# Nanobody variants against a Bacillus cell division protein

The target is a cell division protein from Bacillus, possibly a single domain of it.

Target sequence: MRQLTDVINQILEISTNEELNSELKQIKSDASFTSPELMHMRWDSTHDLLLDHTPNPINNEMVKIFSVFSTKSENEIRESFTEV

Starting nanobody, numbered sequentially along the chain: QVQLQESGGGLVQAGGSLTLSCAVSGLTSSISAVGWFRQAPGKEREFVAAITRRGGSTYYTDSVKGRFTISRDNAKNTVFLQMNSLKPEDTAVYYCAATERRALFNPELEGKYHYWGQGTQVTVSS

Structure prediction before any mutation:
């Protein structure tokens, strides 16, 4: 099972968004003190955070970030954001 | 900027059921999760349940697992707490609370919730 902190570390290697990066570091810090039974909530909250920092239309950086976060391909990510 | 309004409280006999509602208004898109807390007379306010806005993930305190169900209707910006098999110890003022998009989320901690309702009284008689 993937650990949220490892996924966050991978995202931090990609992201140039300082505000997003500051918020991701907060999640990472808190995750070291949170029980496993809260982990699904933290994944959902992290997903919301990524969406809040995603421009419309989605840019290449966020496509890569979502690919890492979701394990979906970049094409799958682009399709999910360009449905219409 | 966000306002919360609880409803559905009242008097019920032990073993009974109630549904609480939390209507969220204002900048509702800024909300990442909604939680329910309760405060019995003479006690500290305690966490009951929480739900995430997008994913619908839920978390419950141990004493309500299997009896309470938190759910949401995002189209109406409303969160519900279905309370079944109520016990006298569930008697409390119930508060809904909401947290903004935050890197840090810990649903049990009151300090993580930025917006609070005024509360609704639930009284369970024996």
């Amino acid at each position: 099972m993937r650990q949220l902190t490892d996924v966050i570390n991978q995202i931090l290697e990609i992201s140039t968004n300082e505000e997003l990066n500051s918020e991701l570091k907060q999640i990472k810090s808190d995750a070291s003190f949170t029980s496993p039974e809260l982990m699904h909530m933290r994944w959902d909250s992290t997903h919301d955070l990524l969406l809040d920092h995603t421009p419309n239309p989605i840019n290449n950086e966020m496509v890569k970030i979502f690919s890492v976060f979701s394990t979906k391909s970049e094409n799958e990510i682009r399709e999910s954001f360009t449905e219409v | 900027q966000v306002q919360l309004q609880e409803s559905g409280g009242g008097l019920v006999q032990a073993g009974g059921s109630l549904t609480l509602s939390c209507a969220v208004s204002g900048l509702t898109s800024s909300i990442s999760a909604v939680g329910w807390f309760r405060q019995a007379p003479g006690k500290e306010r305690e966490f009951v349940a929480a739900i995430t806005r997008r994913g619908g993930s839920t978390y419950y305190t141990d004493s309500v697992k299997g009896r309470f169900t938190i759910s949401r209707d995002n189209a109406k910006n409303t969160v519900f707490l279905q309370m079944n098999s109520l016990k006298p110890e569930d008697t409390a003022v119930y508060y809904c609370a909401a947290t903004e998009r935050r890197a840090l989320f810990n649903p049990e901690l009151e300090g993580k919730y930025h917006y609070w309702g005024q509360g609704t009284q639930v009284t369970v008689s024996s």

All structures and binding outcomes here are predictions, and none are measured.

## 1. Y59E

The variant modeled here is Y59E, and it appears to impair binding. The replacement trades an aromatic ring in the binder's CDR2 for a negative charge. Neither this variant nor the starting nanobody has a reliable bound structure, so contacts cannot explain the difference. The starting nanobody remains the parent sequence.

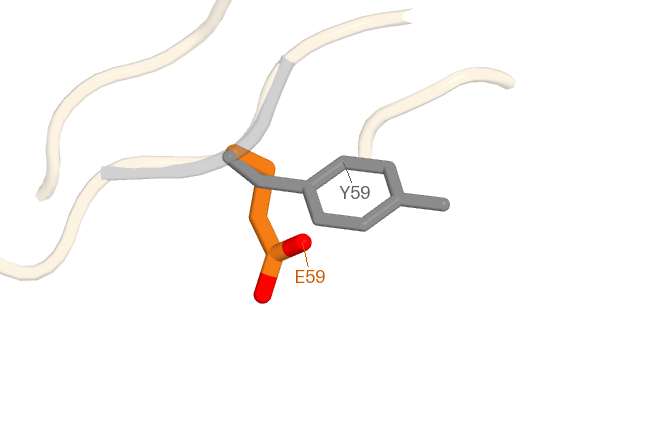
Y59E, with the old side chain gray and the new one orange; target residues are blue in these close-ups, but none is near enough to be drawn here. Each close-up shows one of several predicted models, with close polar atoms joined by dashes; the description keeps to bonds found in a majority of the models.

## 2. T58V+Y59R+R102Y

The T58V+Y59R+R102Y variant should bind less tightly than the parent sequence. The binder's CDR2 loses a hydroxyl at position 58 and gains a positive charge at 59, while CDR3 exchanges a positive charge for a ring. The binding mode is still unresolved, leaving no contacts to interpret, and the replacements are dropped.

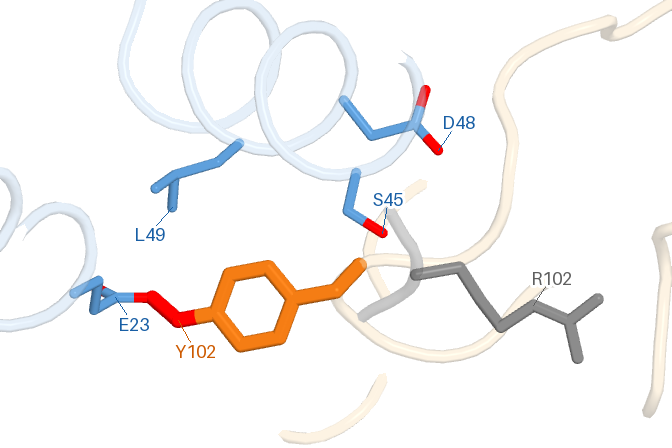
R102Y with target residues Glu23, Ser45, Asp48 and Leu49.

## 3. I31T+E108L+K112R

Against the parent sequence, I31T+E108L+K112R wins on predicted affinity. A defined complex now emerges. The binder's Arg112 forms a salt bridge with the target's Asp30, and its Leu108 grazes the target's Leu38, while Thr31 in CDR1 makes no consistent contact. Removing an acid and supplying arginine's broad charged group plausibly suit an acidic surface, though the individual effects cannot be separated. This variant becomes the parent sequence.

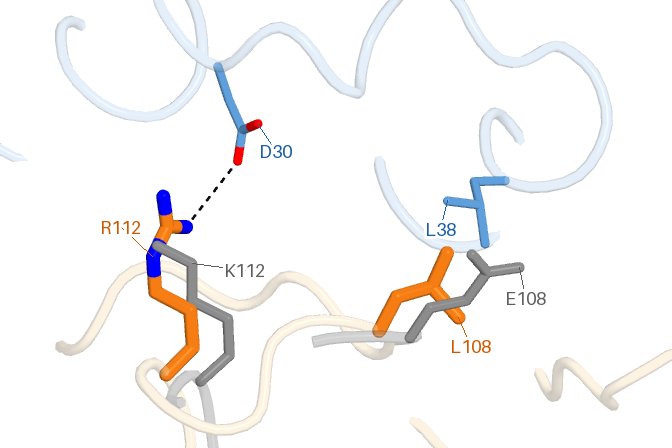
K112R and E108L with target residues Asp30 and Leu38.

## 4. S57G+R101K+F105D

Modeling S57G+R101K+F105D suggests weaker binding. In the parent sequence, Ser57 hydrogen-bonds to the backbone of the target's His40 and rests against Met41 and Asp44. The binder's Phe105 also lies on the target's Met41, and Arg101 has no stable partner. The variant cannot be placed reliably. Losing the serine hydroxyl or putting a charge beside methionine could each be responsible, and nothing is kept.

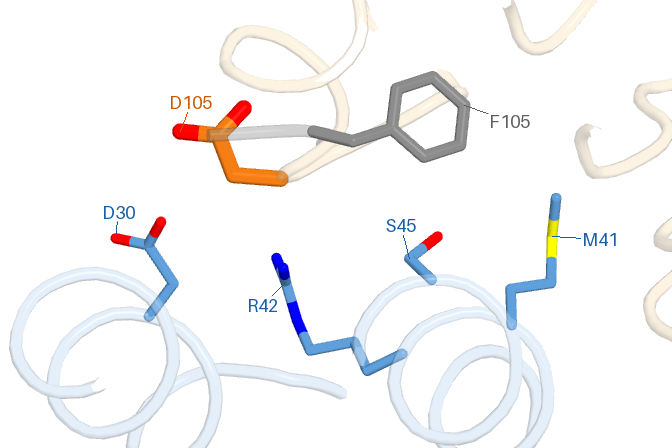
F105D with target residues Asp30, Met41, Arg42 and Ser45.

## 5. L104Y

The L104Y variant should bind far more tightly than the parent sequence. The binder's Leu104, in CDR3, sits against the target's Gln26 and Asp30. Tyrosine keeps the Gln26 contact, reaches Ile27, hydrogen-bonds to Asp30 and makes a backbone hydrogen bond to Glu23. A large ring with a polar tip seems well matched to this partly nonpolar, partly acidic patch.

Elsewhere, the binder's Ser57 gains a hydrogen bond to the target's Asp44, and its Arg102 gains backbone-mediated bonds to Asp52 and His53, although Arg112 loses its salt bridge with the target's Asp30. The spread of these gains suggests that the whole binder seats better. L104Y joins the parent sequence.

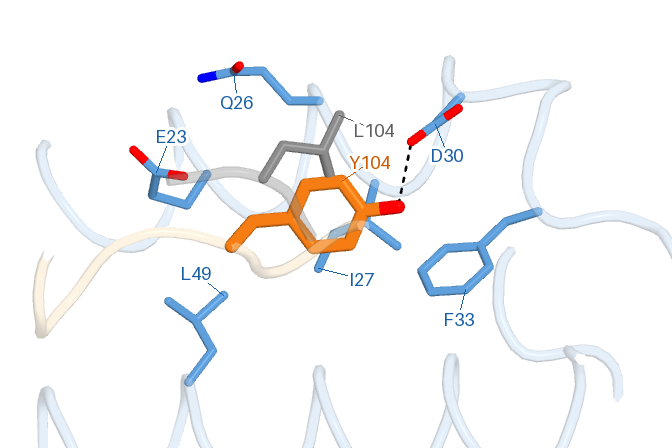
L104Y with target residues Glu23, Gln26, Ile27, Asp30, Phe33 and Leu49.

## 6. T52R+R102K

Against the parent sequence, T52R+R102K loses heavily on predicted affinity. The binder's Thr52 lies against the target's Met41. Its Arg102 forms a salt bridge with the target's Glu19 and both nestles against and hydrogen-bonds to Asp52 and His53. The variant has no dependable bound structure. Lysine keeps the charge but may be unable to reproduce that network, and arginine may crowd position 52. Both replacements are discarded.

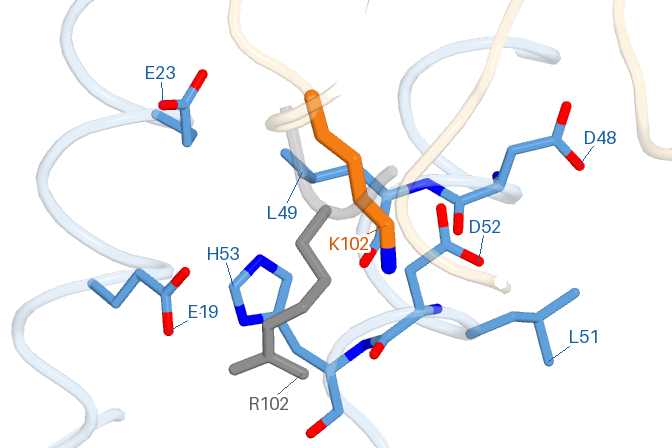
R102K with target residues including Glu19, Asp52 and His53.

## 7. N106L

Modeled on its own, N106L appears to impair binding severely. The binder's Asn106 hydrogen-bonds to the target's Asp30 and Ser32 and leans on Phe33. Leucine is similar in size but has no side-chain donor or acceptor, and the predicted complex loses its definition. The polar amide probably matters more here than extra hydrophobic surface, so Asn106 stays.

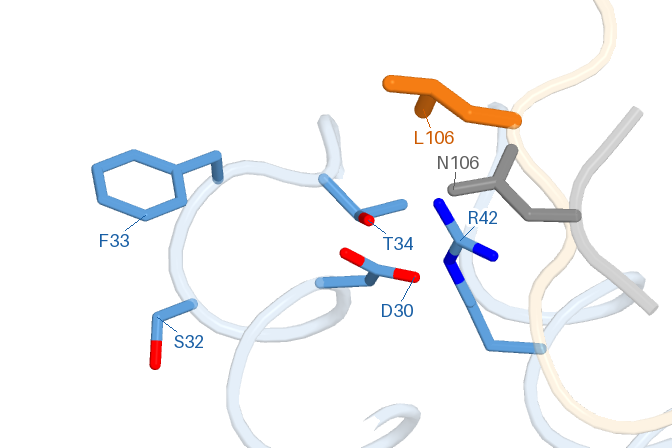
N106L with target residues including Asp30, Ser32 and Phe33.

## 8. R53Y+T58A

The R53Y+T58A variant should bind much less tightly than the parent sequence. The binder's Arg53 lies along the target's Asp52 and forms a salt bridge with it, whereas its Thr58 only brushes the target's Met41. No trustworthy binding mode remains. The lost charge pair is the likelier cause, but an effect of Ala58 on CDR2 cannot be excluded. Neither replacement is retained.

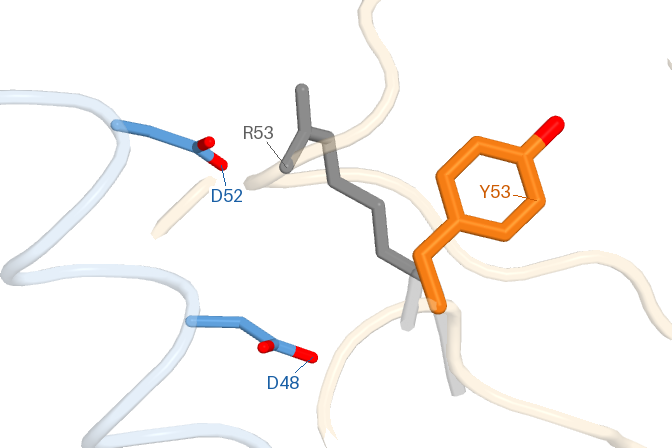
R53Y with target residues Asp48 and Asp52.

## 9. R53K+Y104K+L109F

Against the parent sequence, R53K+Y104K+L109F loses by a wide margin on predicted affinity. The binder gives up the arginine that pairs with the target's Asp52 and the ring that covers Gln26 and Ile27. Its Leu109 has no regular contact to lose. The variant's placement is uncertain, and because the tyrosine goes too, it does not show whether lysine could serve at position 53. The parent sequence stands.

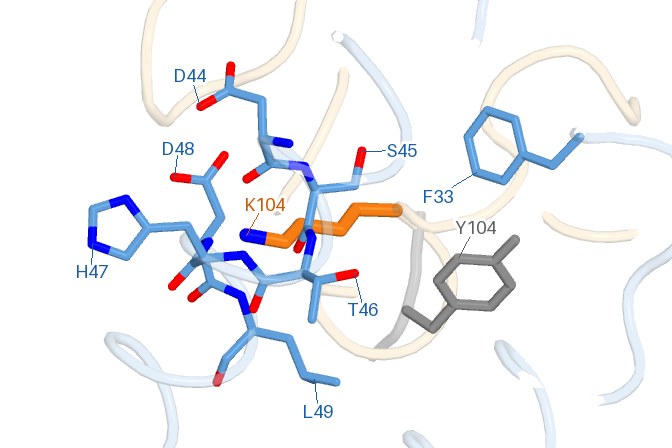
Y104K with target residues including Phe33, Ser45, Asp48 and Leu49.

## 10. F105H+R112Y

In the model, F105H+R112Y weakens binding sharply. The binder's Phe105 lightly touches the target's Phe33, Met41 and Ser45, while its Arg112 now forms a salt bridge with Glu23 and a hydrogen bond with Gln26. The variant yields no clear complex. Tyrosine cannot supply the charge pair, and histidine may be too polar for its surroundings. Both are dropped.

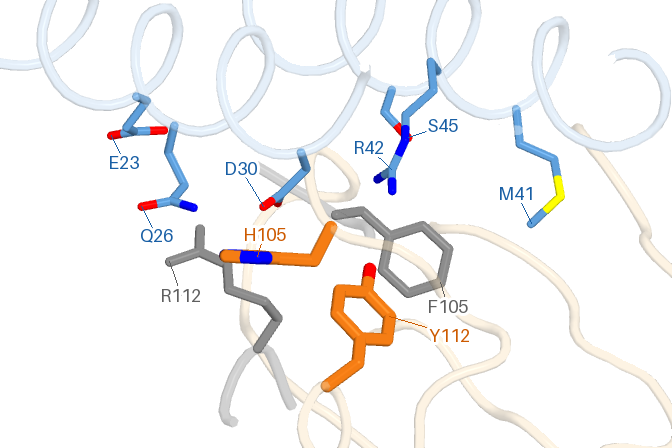
F105H and R112Y with target residues including Glu23, Gln26, Met41 and Ser45.

## 11. G56L+S57D

The G56L+S57D variant should bind far less tightly than the parent sequence. The binder's Gly56 skims the target's His40 and Asp44, and its Ser57 hydrogen-bonds to both while resting on Met41 and Asp44. The variant has no well-defined docking. Aspartate would put like charges side by side at the target's Asp44, and leucine may strain the CDR2 turn. Gly56 and Ser57 are kept.

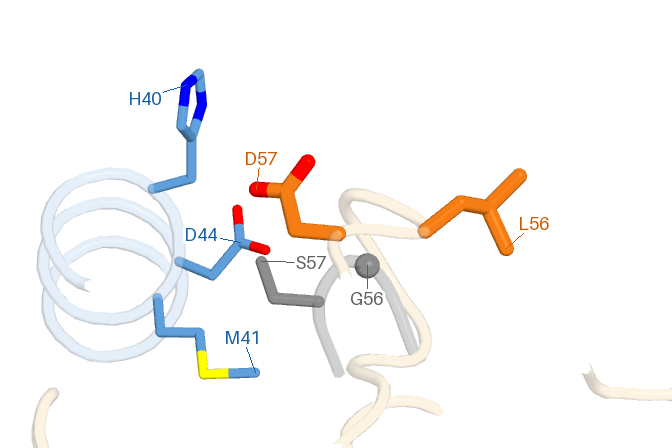
S57D and G56L with target residues His40, Met41 and Asp44.

## 12. A33G+E100R

Against the parent sequence, A33G+E100R wins on predicted affinity. The binder's Glu100 has no lasting contact, but Arg100 forms salt bridges with the target's Glu19 and Glu23. Binder position 33 makes no steady contact as either alanine or glycine. The charge reversal is the natural explanation, although it is not tested alone.

The binder's Arg102 also gains a backbone hydrogen bond to the target's Asp52, while Tyr104 and Asn106 lose their bonds to the target's Asp30 and Ser32, respectively. Both replacements enter the parent sequence.

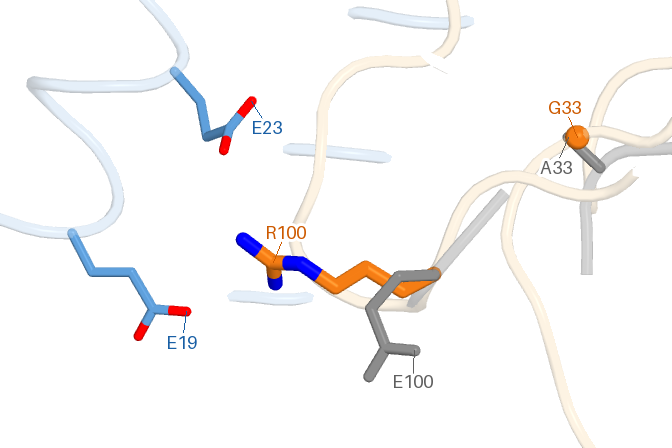
E100R and A33G with target residues Glu19 and Glu23.

## 13. Y104P

The replacement modeled here is Y104P, and it appears to impair binding. In the parent sequence, Tyr104 contacts the target's Ile27 and Ser45 and makes a backbone hydrogen bond to Glu23. Proline still fits against Glu23, Gln26 and Ile27, but it lacks both the aromatic ring and a backbone NH, and that bond disappears.

The binder's Arg102 and Phe105 lose backbone bonds to the target's His53 and Ser45, and its Arg112 switches from Glu23 to Asp30. A new bond from binder Gly56 to target Asp44 and closer packing of Phe105 against Ser45 apparently do not compensate. Tyr104 stays.

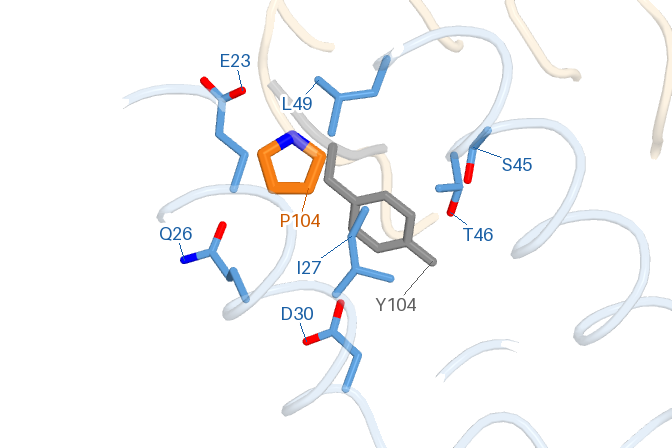
Y104P with target residues including Glu23, Gln26, Ile27 and Ser45.

## 14. R53L+R101S+Y104L

The R53L+R101S+Y104L variant should bind much less tightly than the parent sequence. The binder's Arg53 and Arg101 both form salt bridges with the target's Asp52 at this stage. The variant removes both charges and restores the leucine that tyrosine outperformed in variant 5. Its bound structure is unresolved, any of these losses could contribute, and it is discarded.

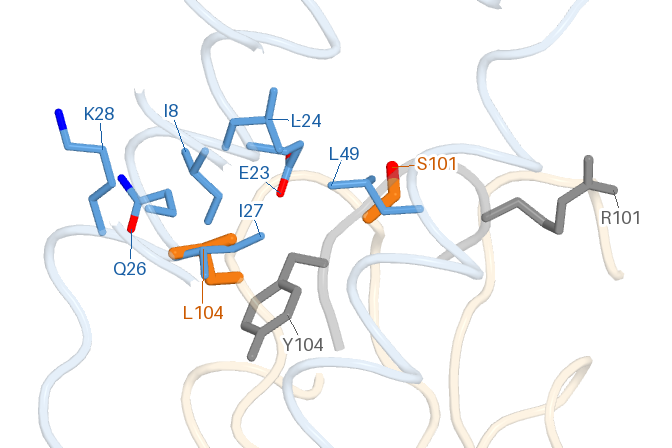
Y104L and R101S with target residues including Glu23, Gln26, Ile27 and Leu49.

## 15. T52H+R100V

Against the parent sequence, T52H+R100V loses badly on predicted affinity. The binder's Thr52 contacts the target's Met41 and Asp44, and histidine extends this to Ser45 and Asp48. Val100, however, loses the salt bridges to the target's Glu19 and Glu23.

The binder's Arg53 gains a salt bridge with the target's Asp48 and its Phe105 settles on Met41, but Ser57 and Tyr59 lose their packing against target Asp44 and Met41, respectively. The missing charge, crowding by histidine, or both may outweigh the added contacts. Neither replacement is kept.

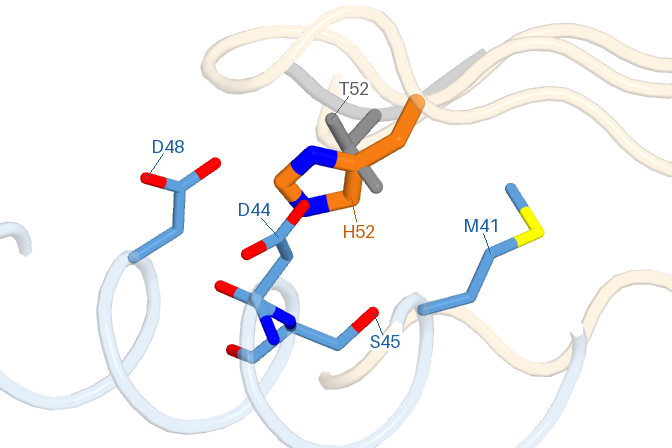
T52H with target residues Met41, Asp44, Ser45 and Asp48.

## 16. Y104L+F105Y+R112A

Modeling Y104L+F105Y+R112A points to a large drop in binding. The binder loses the ring that lies on the target's Ile27 and Ser45 and the arginine that pairs with Glu23. Its Phe105, which bonds to the target's Ser45 through the backbone, gains a hydroxyl. No credible complex results. The first two losses could account for this, so Tyr105 cannot be judged separately. The parent sequence is unchanged.

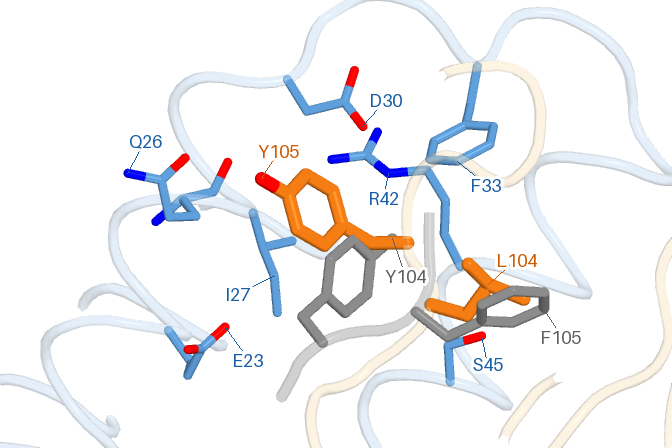
Y104L and F105Y with target residues including Glu23, Ile27, Phe33 and Ser45.

## 17. Y104N+N106K

The Y104N+N106K variant should bind far less tightly than the parent sequence. Asparagine offers much less surface than the binder's Tyr104 does for the target's Ile27. Lysine replaces the compact Asn106, which hydrogen-bonds to the target's Asp30 and rests on Phe33. Although lysine could in principle pair with that aspartate, the binder is no longer placed with confidence. Both replacements are dropped.

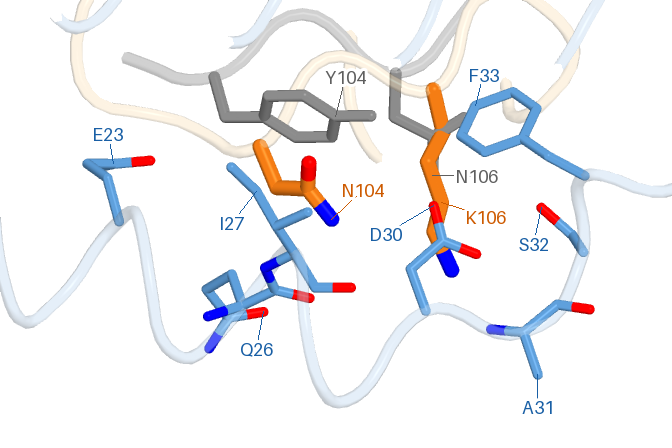
Y104N and N106K with target residues including Glu23, Ile27, Asp30 and Phe33.

## 18. G56K+Y104L+F105G

Against the parent sequence, G56K+Y104L+F105G loses heavily on predicted affinity. The binder shifts on the target. Its Leu104 lies on the target's Met41, away from the tyrosine's site at Ile27. Gly105 loses the backbone bond to the target's Ser45 and makes only glancing contacts, and Lys56, like the glycine before it, merely grazes the target's Asp44.

The binder's Arg53, Arg54 and Arg102 find new contacts with the target's Asp48, Asp52 and Glu23, respectively, but Arg102 loses its salt bridge to Glu19 and its hydrogen bonds to Asp52. Removing both rings may leave CDR3 poorly anchored. The variant is discarded.

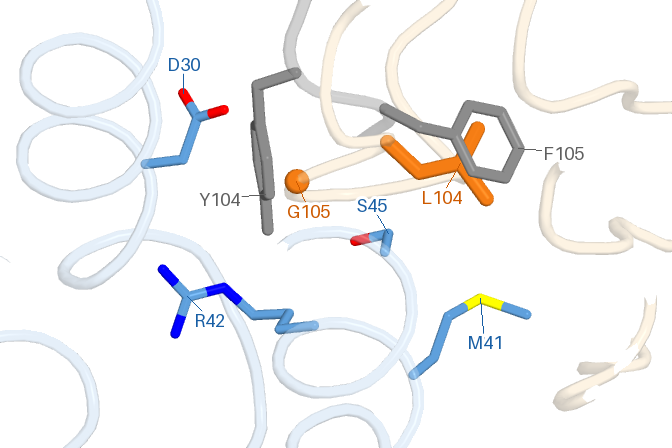
Y104L and F105G with target residues Asp30, Met41, Arg42 and Ser45.

## 19. L108S

The replacement modeled here is L108S, and it appears to impair binding. The binder's Leu108 sits against the target's Leu38, while the small, polar serine makes no sustained contact. Binder Pro107 picks up a contact with Leu38, but Ser57 loses its hydrogen bond to the target's His40. The leucine pair seems to provide useful hydrophobic contact, and Leu108 stays.

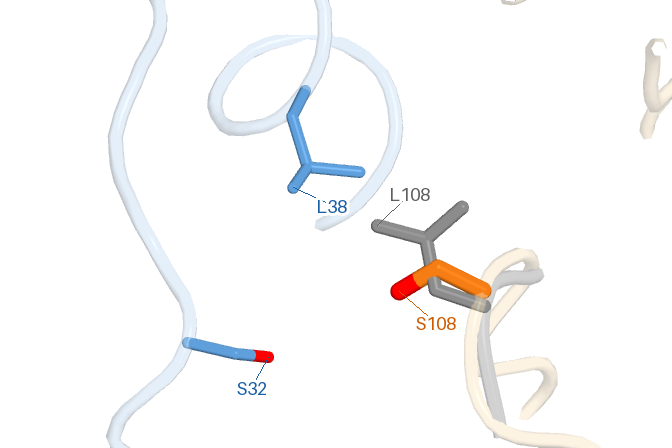
L108S with target residues Ser32 and Leu38.

## The final design and what the target favors

The best design is variant 12, which carries I31T+A33G+E100R+L104Y+E108L+K112R. It has a confidently modeled interface and is predicted to bind far better than the starting nanobody.

Final sequence: QVQLQESGGGLVQAGGSLTLSCAVSGLTSSTSGVGWFRQAPGKEREFVAAITRRGGSTYYTDSVKGRFTISRDNAKNTVFLQMNSLKPEDTAVYYCAATRRRAYFNPLLEGRYHYWGQGTQVTVSS

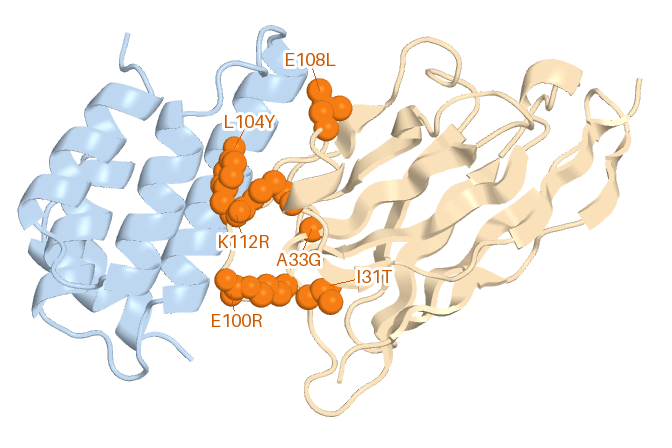
The final complex, with the target pale blue, the binder pale orange and side chains that differ from the start as orange spheres.

The predictions favor a binder that meets this acidic, largely helical surface with arginines from CDR2 and CDR3. The binder's Arg100, Arg102 and Arg112 engage the target's Glu19 and Glu23, while its Arg53, Arg54 and Arg101 engage Asp48 and Asp52. Arg102 also hydrogen-bonds to the target's Asp52 and His53. Most evidence for these arginines comes from combined replacements, so their individual worth is uncertain.

Single replacements give clearer guidance. They favor tyrosine at binder position 104 against the target's Ile27, a small polar amide at 106 beside Asp30 and Phe33, and a hydrophobic side chain at 108 against Leu38. Around the target's Met41 and Asp44, the favored design keeps the compact hydroxyl residues Thr52 and Ser57, with Tyr59 and Pro107 also covering Met41 and Phe105 held by a backbone bond to the target's Ser45.

The predictions argue against removing the interface arginines, adding acids at binder positions 57, 59 or 105, enlarging positions 52 or 56, and giving up the rings at 104 and 105.